# Designing a minibinder against Group 1 truncated hemoglobin

The target is Group 1 truncated hemoglobin from Catellatospora.

Target sequence: MSDSPGATTTATSAYELIGGAPSVREAVDRLYTYLLADEQLREYFDGVDLPRLKGHMAMLLSHVLGGPATYPVEHLGSAHARLSVSPAHYERVVQYAAGVLFELHVPMDIILNVGQVLASVQPLIVRPAAA

Starting binder sequence: LSEEERRAIPSEEEIKKFEKEVEKILEKAEKIKDEKKKLEFLIKELLKLAEGASDELIERMLFMAFFRFGFKAVIEFGKNPILRRLFDRIVRRR

In silico complex, binder last:
Amino acid sequence: MSDSPGATTTATSAYELIGGAPSVREAVDRLYTYLLADEQLREYFDGVDLPRLKGHMAMLLSHVLGGPATYPVEHLGSAHARLSVSPAHYERVVQYAAGVLFELHVPMDIILNVGQVLASVQPLIVRPAAA
Amino acid sequence: LSEEERRAIPSEEEIKKFEKEVEKILEKAEKIKDEKKKLEFLIKELLKLAEGASDELIERMLFMAFFRFGFKAVIEFGKNPILRRLFDRIVRRR
Repeated sequence: MSDSPGATTTATSAYELIGGAPSVREAVDRLYTYLLADEQLREYFDGVDLPRLKGHMAMLLSHVLGGPATYPVEHLGSAHARLSVSPAHYERVVQYAAGVLFELHVPMDIILNVGQVLASVQPLIVRPAAA
Repeated sequence: LSEEERRAIPSEEEIKKFEKEVEKILEKAEKIKDEKKKLEFLIKELLKLAEGASDELIERMLFMAFFRFGFKAVIEFGKNPILRRLFDRIVRRR
């Protein structure tokens, strides 16, 4: 099922298709605008270096989209360990992300790929309530 | 709708009325316990609202649905040929 010559000759990445770094920055800016306005989520961001956090999110999104940035997803667990992020709050963040990507007219297949990645890293970020 | 009607810019009052109708559908869908029936209800009702709606209203409808239900809605909308076509049309308007 692997591709023909096109697989070895890289097609335009999702990152390039949506507009590269400027589009990733816009998505992150909009996402954090929604997150900081949400009364249930904003406490997670108390005392954080927001520009640094947004930079990390931009690198993650760039990586997921096939762009030039590399993001070590294994570090997500340690980065969130002290926050005790609930499954419900993680789902709200993901809901905002889906809306933001659509708002920026990201094609459906690209949005779906981002969603799959966000689902795969959830266990690294979310601590079960029973645990 | 003709291309001219699809591209019409709705008034602020039309937008607010349309958003209230969308919100009612989303609230009802959230109360449906069975996930399959929830998504079937959502798709059916949103398609009815999309009939006769301009592209700007359809864009707001899709945004509200994705904002409420996330990637689960995106997945199911992608499986429906009519909603998939509406989605692609809105995205291509850039």

All structures and binding outcomes described here are computed, not measured.

## Trial 1: p.Val91Phe

The mutation p.Val91Phe, in binder helix 6, is predicted to diminish binding greatly relative to the starting design. Val91 rests against the target's His105 and forms a backbone hydrogen bond with it. With phenylalanine, the binder cannot be reliably placed on the target, perhaps because the ring needs more room than this site offers. The starting design remains the running best.

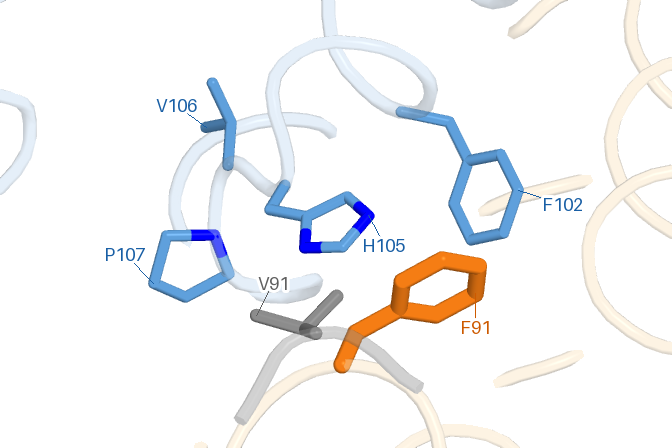
The p.Val91Phe variant laid onto the earlier pose, with the old side chain gray, the new one orange, and target Phe102, His105, Val106 and Pro107 blue. Dashes in these pictures mark polar contacts in a single prediction; the text follows the consensus of the predictions, so the two can differ.

## Trial 2: p.Phe66Ser

With p.Phe66Ser in helix 4, the design is predicted to bind worse. Both side chains contact target Phe102, but a small, polar serine probably covers that ring less well than phenylalanine does. Other contacts shift in both directions: binder Phe71 reaches target Val114, for instance, while binder Glu59 stops packing against Phe102. Phe66 stays.

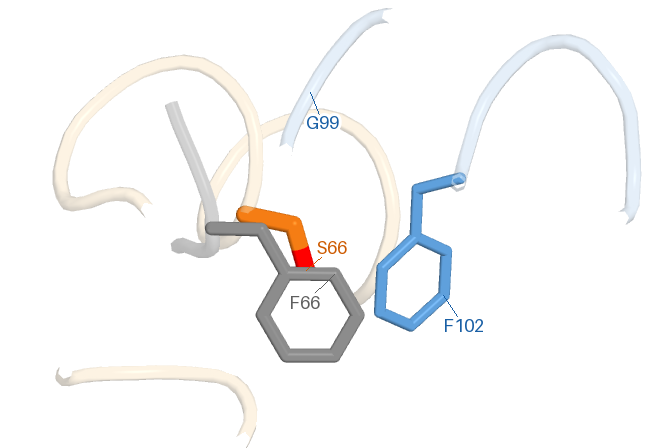
The site of p.Phe66Ser, with target Gly99 and Phe102.

## Trial 3: p.Phe71Pro

Introducing p.Phe71Pro into helix 5 is expected to reduce affinity sharply. Phe71 lies on a nonpolar patch made by target Val94, Ala98, Ile111, Gly115 and Leu118, whereas the variant finds no convincing binding position. Proline removes the large ring and constrains the backbone, and either effect could be responsible. The mutation is dropped.

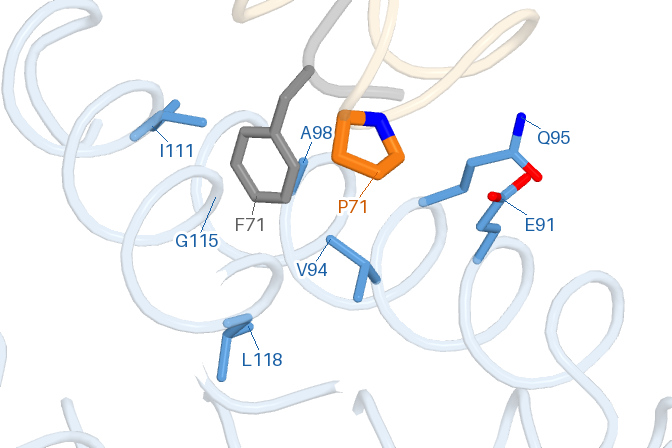
A close-up of p.Phe71Pro, with target residues including Val94, Ala98, Ile111 and Leu118.

## Trial 4: p.Phe66His and p.Arg94Ser

When p.Phe66His in helix 4 is paired with p.Arg94Ser at the binder's tail, the modelled interaction gets much weaker. In the running best, Phe66 meets target Phe102 and Arg94 meets target His105. The variant's placement is too uncertain to assign contacts. A more polar ring may suit Phe102 poorly, but the two effects cannot be separated. Neither mutation is kept.

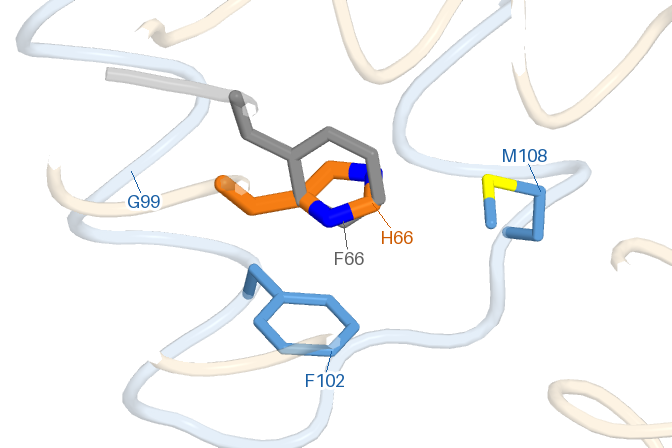
The mutation p.Phe66His, shown with target Gly99, Phe102 and Met108.

## Trial 5: p.Glu59Arg and p.Phe69Tyr

Together, the helix 4 mutations p.Glu59Arg and p.Phe69Tyr are predicted to diminish binding severely. Glu59 lies against target Phe102 and hydrogen-bonds to target His105, while Phe69 only grazes target Gln95. No dependable complex emerges for the variant. Replacing a negative hydrogen-bond acceptor with a positive donor could upset the His105 contact, although the tyrosine may also contribute. Both are discarded.

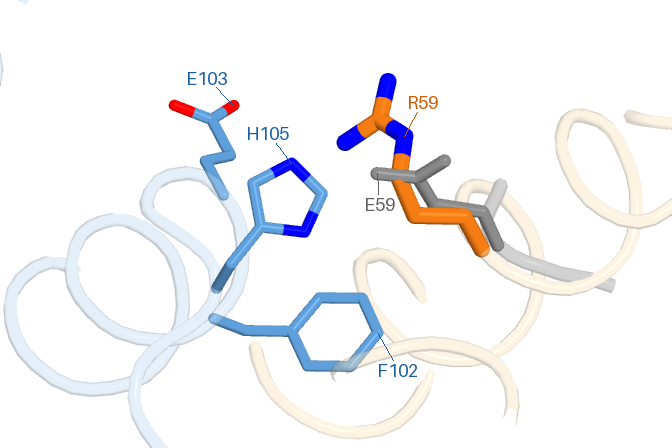
A view of p.Glu59Arg with target Phe102, Glu103 and His105.

## Trial 6: p.Ile75Glu

In helix 5, p.Ile75Glu is predicted to boost binding greatly. Isoleucine sits against target Leu112, whereas glutamate only brushes it. Elsewhere, binder Val91 gains contact with target Phe102. These small shifts do not readily explain so large an effect. One possibility is that position 75 lies at the water-exposed rim of the interface, where a polar side chain is more comfortable. This variant becomes the running best.

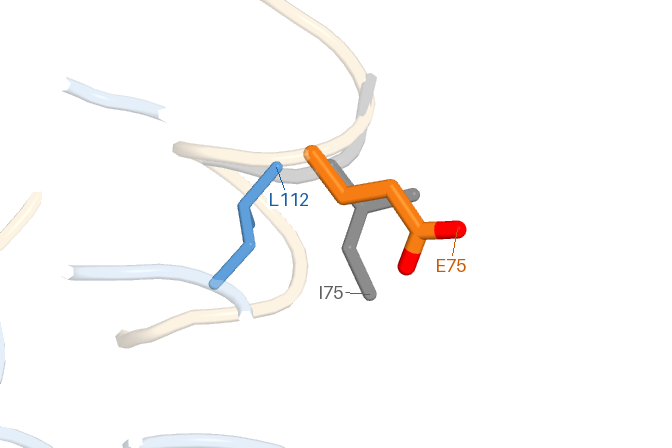
The mutation p.Ile75Glu beside target Leu112.

## Trial 7: p.Phe63Val

Adding p.Phe63Val in helix 4 is expected to enhance affinity. Valine keeps the contacts with target Phe102 and Glu103 but gives up target Gly99. One helical turn away, binder Phe67 now reaches target Gly99, Val100 and Glu103, although binder Glu59 loses its packing against Phe102. Removing one bulky ring seems to let a neighboring ring settle more fully onto the target. Val63 joins Glu75 in the running best.

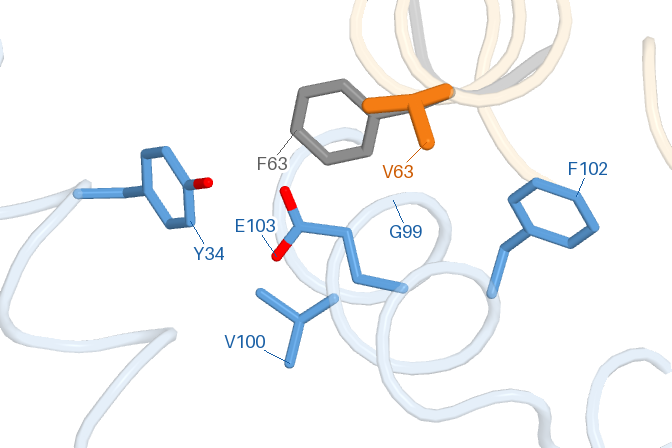
The site of p.Phe63Val, with target Tyr34, Gly99, Val100, Phe102 and Glu103.

## Trial 8: p.Arg84Gln

The variant carrying p.Arg84Gln in helix 6 is predicted to bind far worse. Arg84 lies along target Met108 and forms a salt bridge with target Asp109. With glutamine, no trustworthy binding arrangement is found. Glutamine is shorter and uncharged, so loss of the ion pair is a plausible cause. Arg84 is retained.

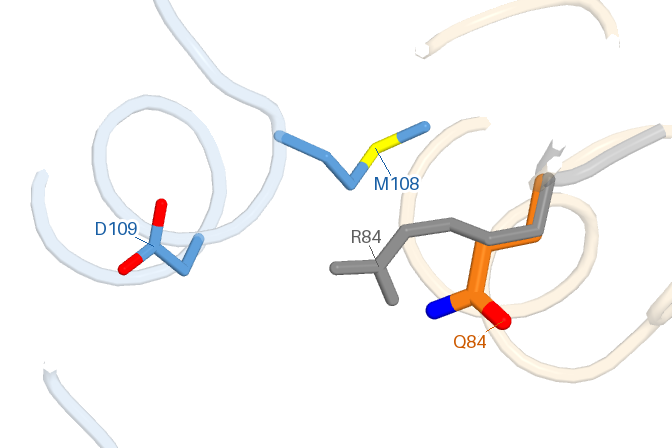
A close-up of p.Arg84Gln with target Met108 and Asp109.

## Trial 9: p.Ala8Glu and p.Val91Ala

With p.Ala8Glu in a loop and p.Val91Ala in helix 6, the modelled interaction gets weaker. Position 8 makes no lasting contact with the target in either form. Val91, by this stage, touches target Phe102, His105, Val106 and Pro107, whereas alanine merely skims His105 and Val106. The backbone hydrogen bonds from binder positions 90 and 91 to His105 also disappear. Alanine may be too small to seat this helix end, though an effect of Glu8 cannot be excluded. The pair is dropped.

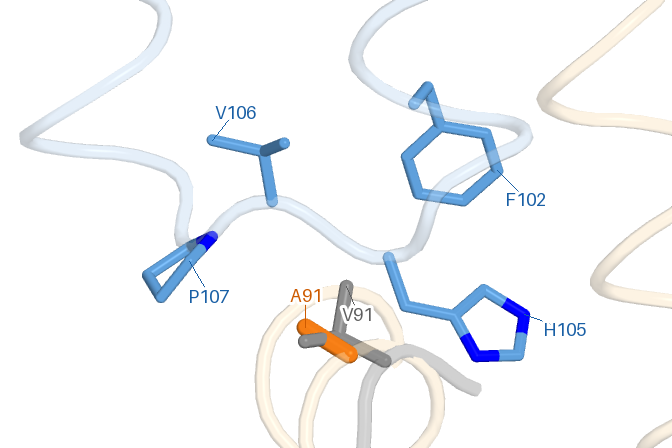
The mutation p.Val91Ala, with target Phe102, His105, Val106 and Pro107.

## Trial 10: p.Leu39Tyr and p.Val63Arg

Combining p.Leu39Tyr in helix 3 with p.Val63Arg in helix 4 is predicted to boost binding. Neither residue at position 39 steadily touches the target. Arg63 preserves valine's packing against target Phe102 and Glu103, and adds a salt bridge to Glu103 and a hydrogen bond to target Tyr34. Binder Glu59 also regains Phe102, and binder Phe71 reaches target Val114. The new polar contacts are a tempting explanation, but this trial cannot credit either mutation alone. Both enter the running best.

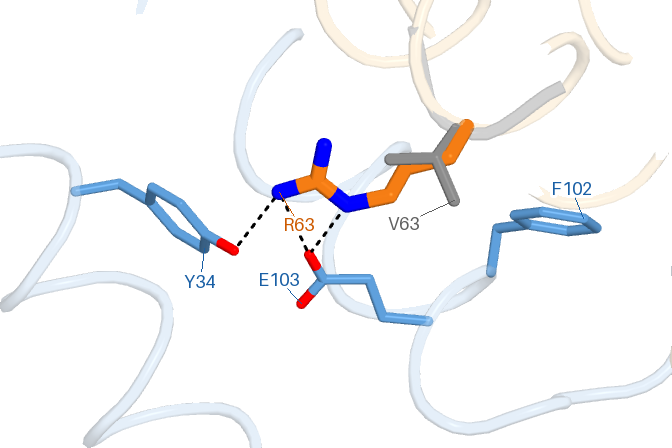
A view of p.Val63Arg with target Tyr34, Phe102 and Glu103.

## Trial 11: p.Leu62Met

The helix 4 mutation p.Leu62Met is expected to leave affinity about the same. Leucine and methionine both lean on target Phe102, and their similar size and nonpolar character probably let them do the same job. The running best keeps Leu62.

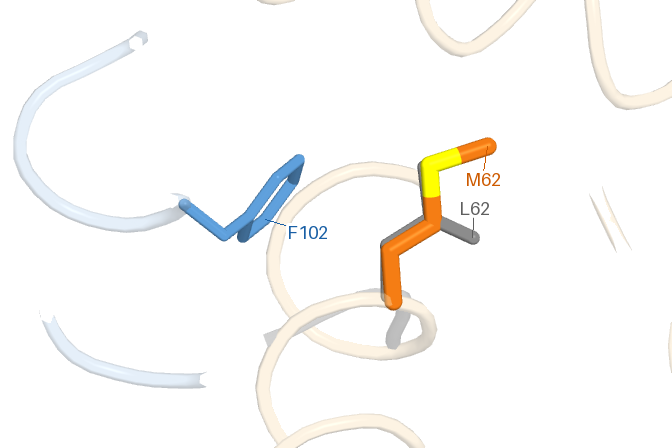
The mutation p.Leu62Met beside target Phe102.

## Trial 12: p.Glu59Trp and p.Val74Asp

A design with p.Glu59Trp in helix 4 and p.Val74Asp in helix 5 is predicted to bind much worse. Tryptophan spreads over target Phe102, Glu103 and His105 but lacks glutamate's hydrogen bond to His105. Val74 contacts target Met108, Ile111 and Leu112; aspartate loses Met108 and adds a hydrogen bond to the Leu112 backbone. Binder Phe66 and Glu75 gain packing, while binder Ile90 and Val91 lose contact with Phe102.

Placing a charge against nonpolar side chains may cost more than the new contacts repay, though the tryptophan could share the blame. Neither mutation is carried forward.

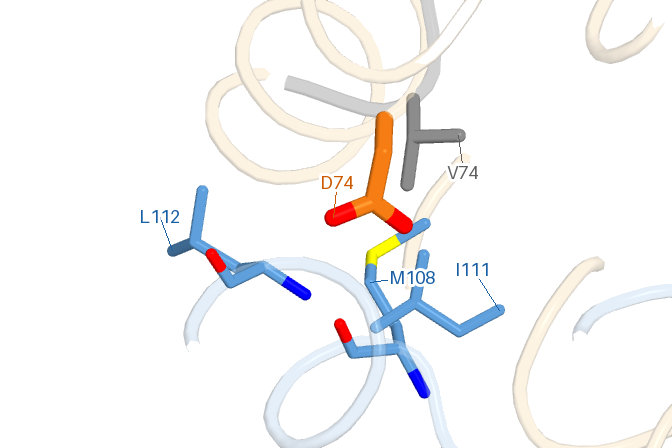
The site of p.Val74Asp, with target Met108, Ile111 and Leu112.

## Trial 13: p.Phe67Leu and p.Asp88Phe

Making p.Phe67Leu in helix 4 alongside p.Asp88Phe in helix 6 is expected to reduce affinity. Leucine holds on to target Tyr34, Tyr96 and Gly99 but loses Val100 and Glu103. Phe88 contacts target Met108, where aspartate has no steady partner on the target. Binder Arg63 also loses its hydrogen bond to Tyr34. Reduced coverage at position 67 may outweigh the added contact, but the mutations are not tested apart. Both are set aside.

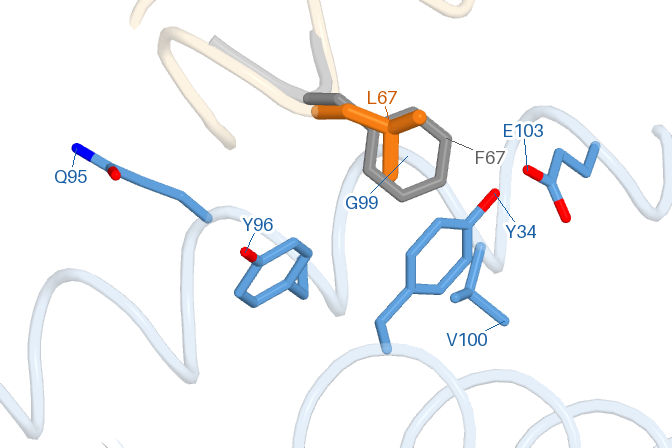
A close-up of p.Phe67Leu, with target residues including Tyr34, Tyr96, Val100 and Glu103.

## Trial 14: p.Phe67Gly

On its own, p.Phe67Gly is predicted to diminish binding. The ring's broad contact gives way to glancing approaches to target Gln95, Tyr96 and Gly99. Binder Arg63 picks up packing and a hydrogen bond to the backbone of Gly99, apparently without making up the difference. This supports a role for the ring, although glycine may also loosen helix 4. Phe67 stays.

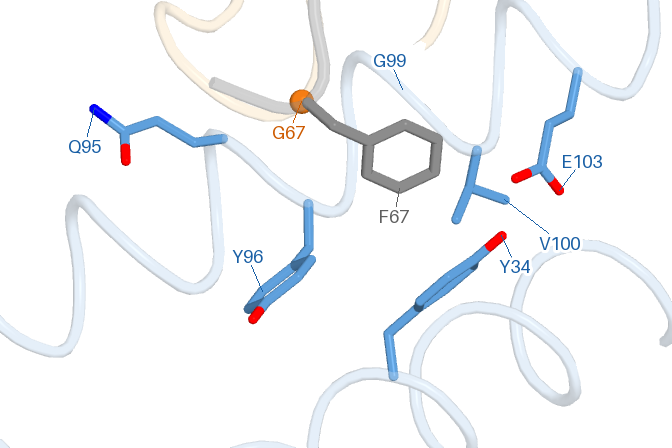
A view of p.Phe67Gly, with target residues including Tyr34, Gln95, Tyr96 and Gly99.

## Trial 15: p.Arg63Ala

After p.Arg63Ala in helix 4, the modelled interaction is essentially unchanged. Alanine touches only target Phe102, giving up the salt bridge to target Glu103 and the hydrogen bond to target Tyr34. Those bonds therefore seem to bring little net benefit, perhaps because water competes for them, and they are a doubtful explanation for trial 10. Arg63 remains in the running best.

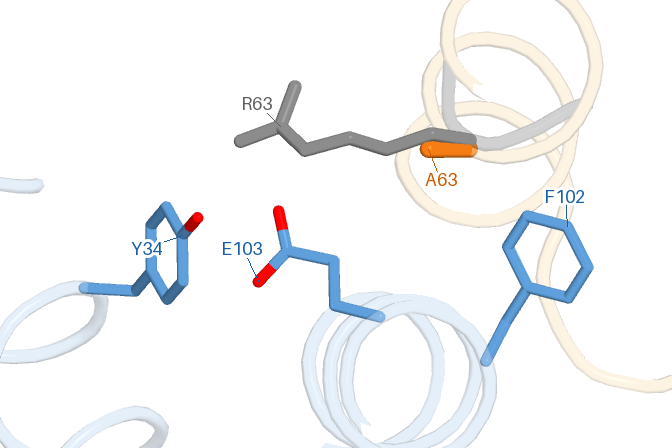
The mutation p.Arg63Ala, with target Tyr34, Phe102 and Glu103.

## Trial 16: p.Glu75Gln

With p.Glu75Gln in helix 5, the design is predicted to bind about equally well. Glutamine, like glutamate, makes only faint contact with target Leu112, and binder Val91 loses its contact with target Phe102. The gain in trial 6 thus appears to need neither the negative charge nor that Val91 contact, and may instead come from exchanging isoleucine for a polar residue. Glu75 is kept.

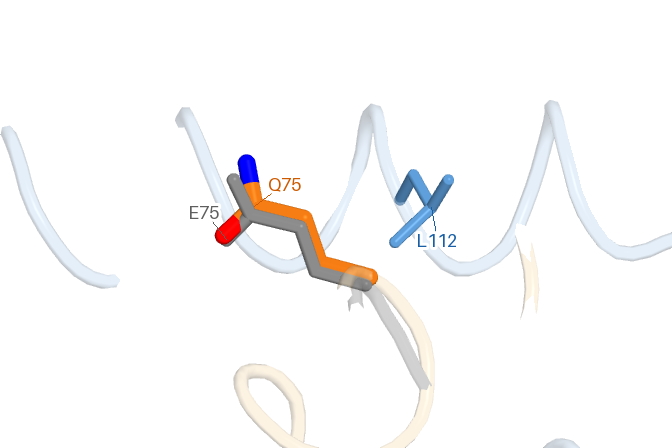
The mutation p.Glu75Gln beside target Leu112.

## The resulting design

The best design overall is the one from trial 10. It differs from the start by p.Leu39Tyr, p.Phe63Arg and p.Ile75Glu, and is predicted to bind far better, with a confidently modelled interface.

Final binder sequence: LSEEERRAIPSEEEIKKFEKEVEKILEKAEKIKDEKKKYEFLIKELLKLAEGASDELIERMLRMAFFRFGFKAVEEFGKNPILRRLFDRIVRRR

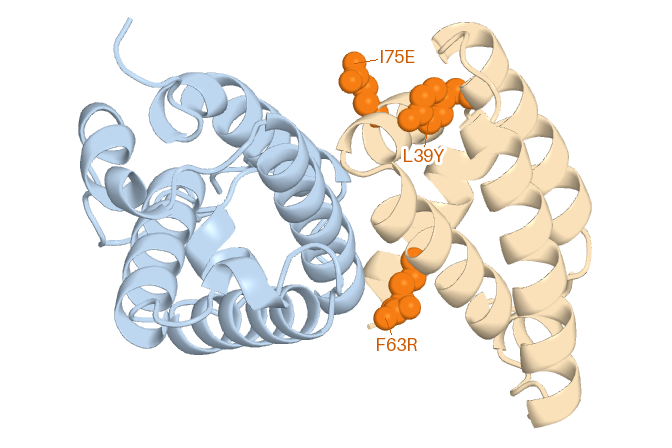
The whole final complex, with the target pale blue, the binder pale orange, and side chains that differ from the start as orange spheres.

## What this target wants from a binder

The predictions favor a largely nonpolar interface carried by binder helices 4, 5 and 6. Binder Leu62, Phe66, Phe87, Ile90 and Val91 gather around target Phe102. Methionine also serves at position 62, while position 91 appears to prefer valine's intermediate size. Large aromatic side chains are favored at binder position 67, against target Tyr34 and Tyr96, and at position 71, on the patch around target Ala98 and Ile111. Binder Val74 supplies nonpolar contact with target Met108, Ile111 and Leu112.

Among the binder's polar residues, the predictions favor keeping Arg84 opposite target Asp109 and, less certainly, Glu59 beside target His105. Position 75 does well with glutamate or glutamine. Position 63 accepts arginine or alanine alike, and valine is preferred there to phenylalanine.

The choices to avoid are phenylalanine at binder positions 63 and 91, serine at 66, glycine at 67, proline at 71, isoleucine at 75 and glutamine at 84. Aspartate at 74 and arginine or tryptophan at 59 are also suspect, although that evidence comes only from paired mutations.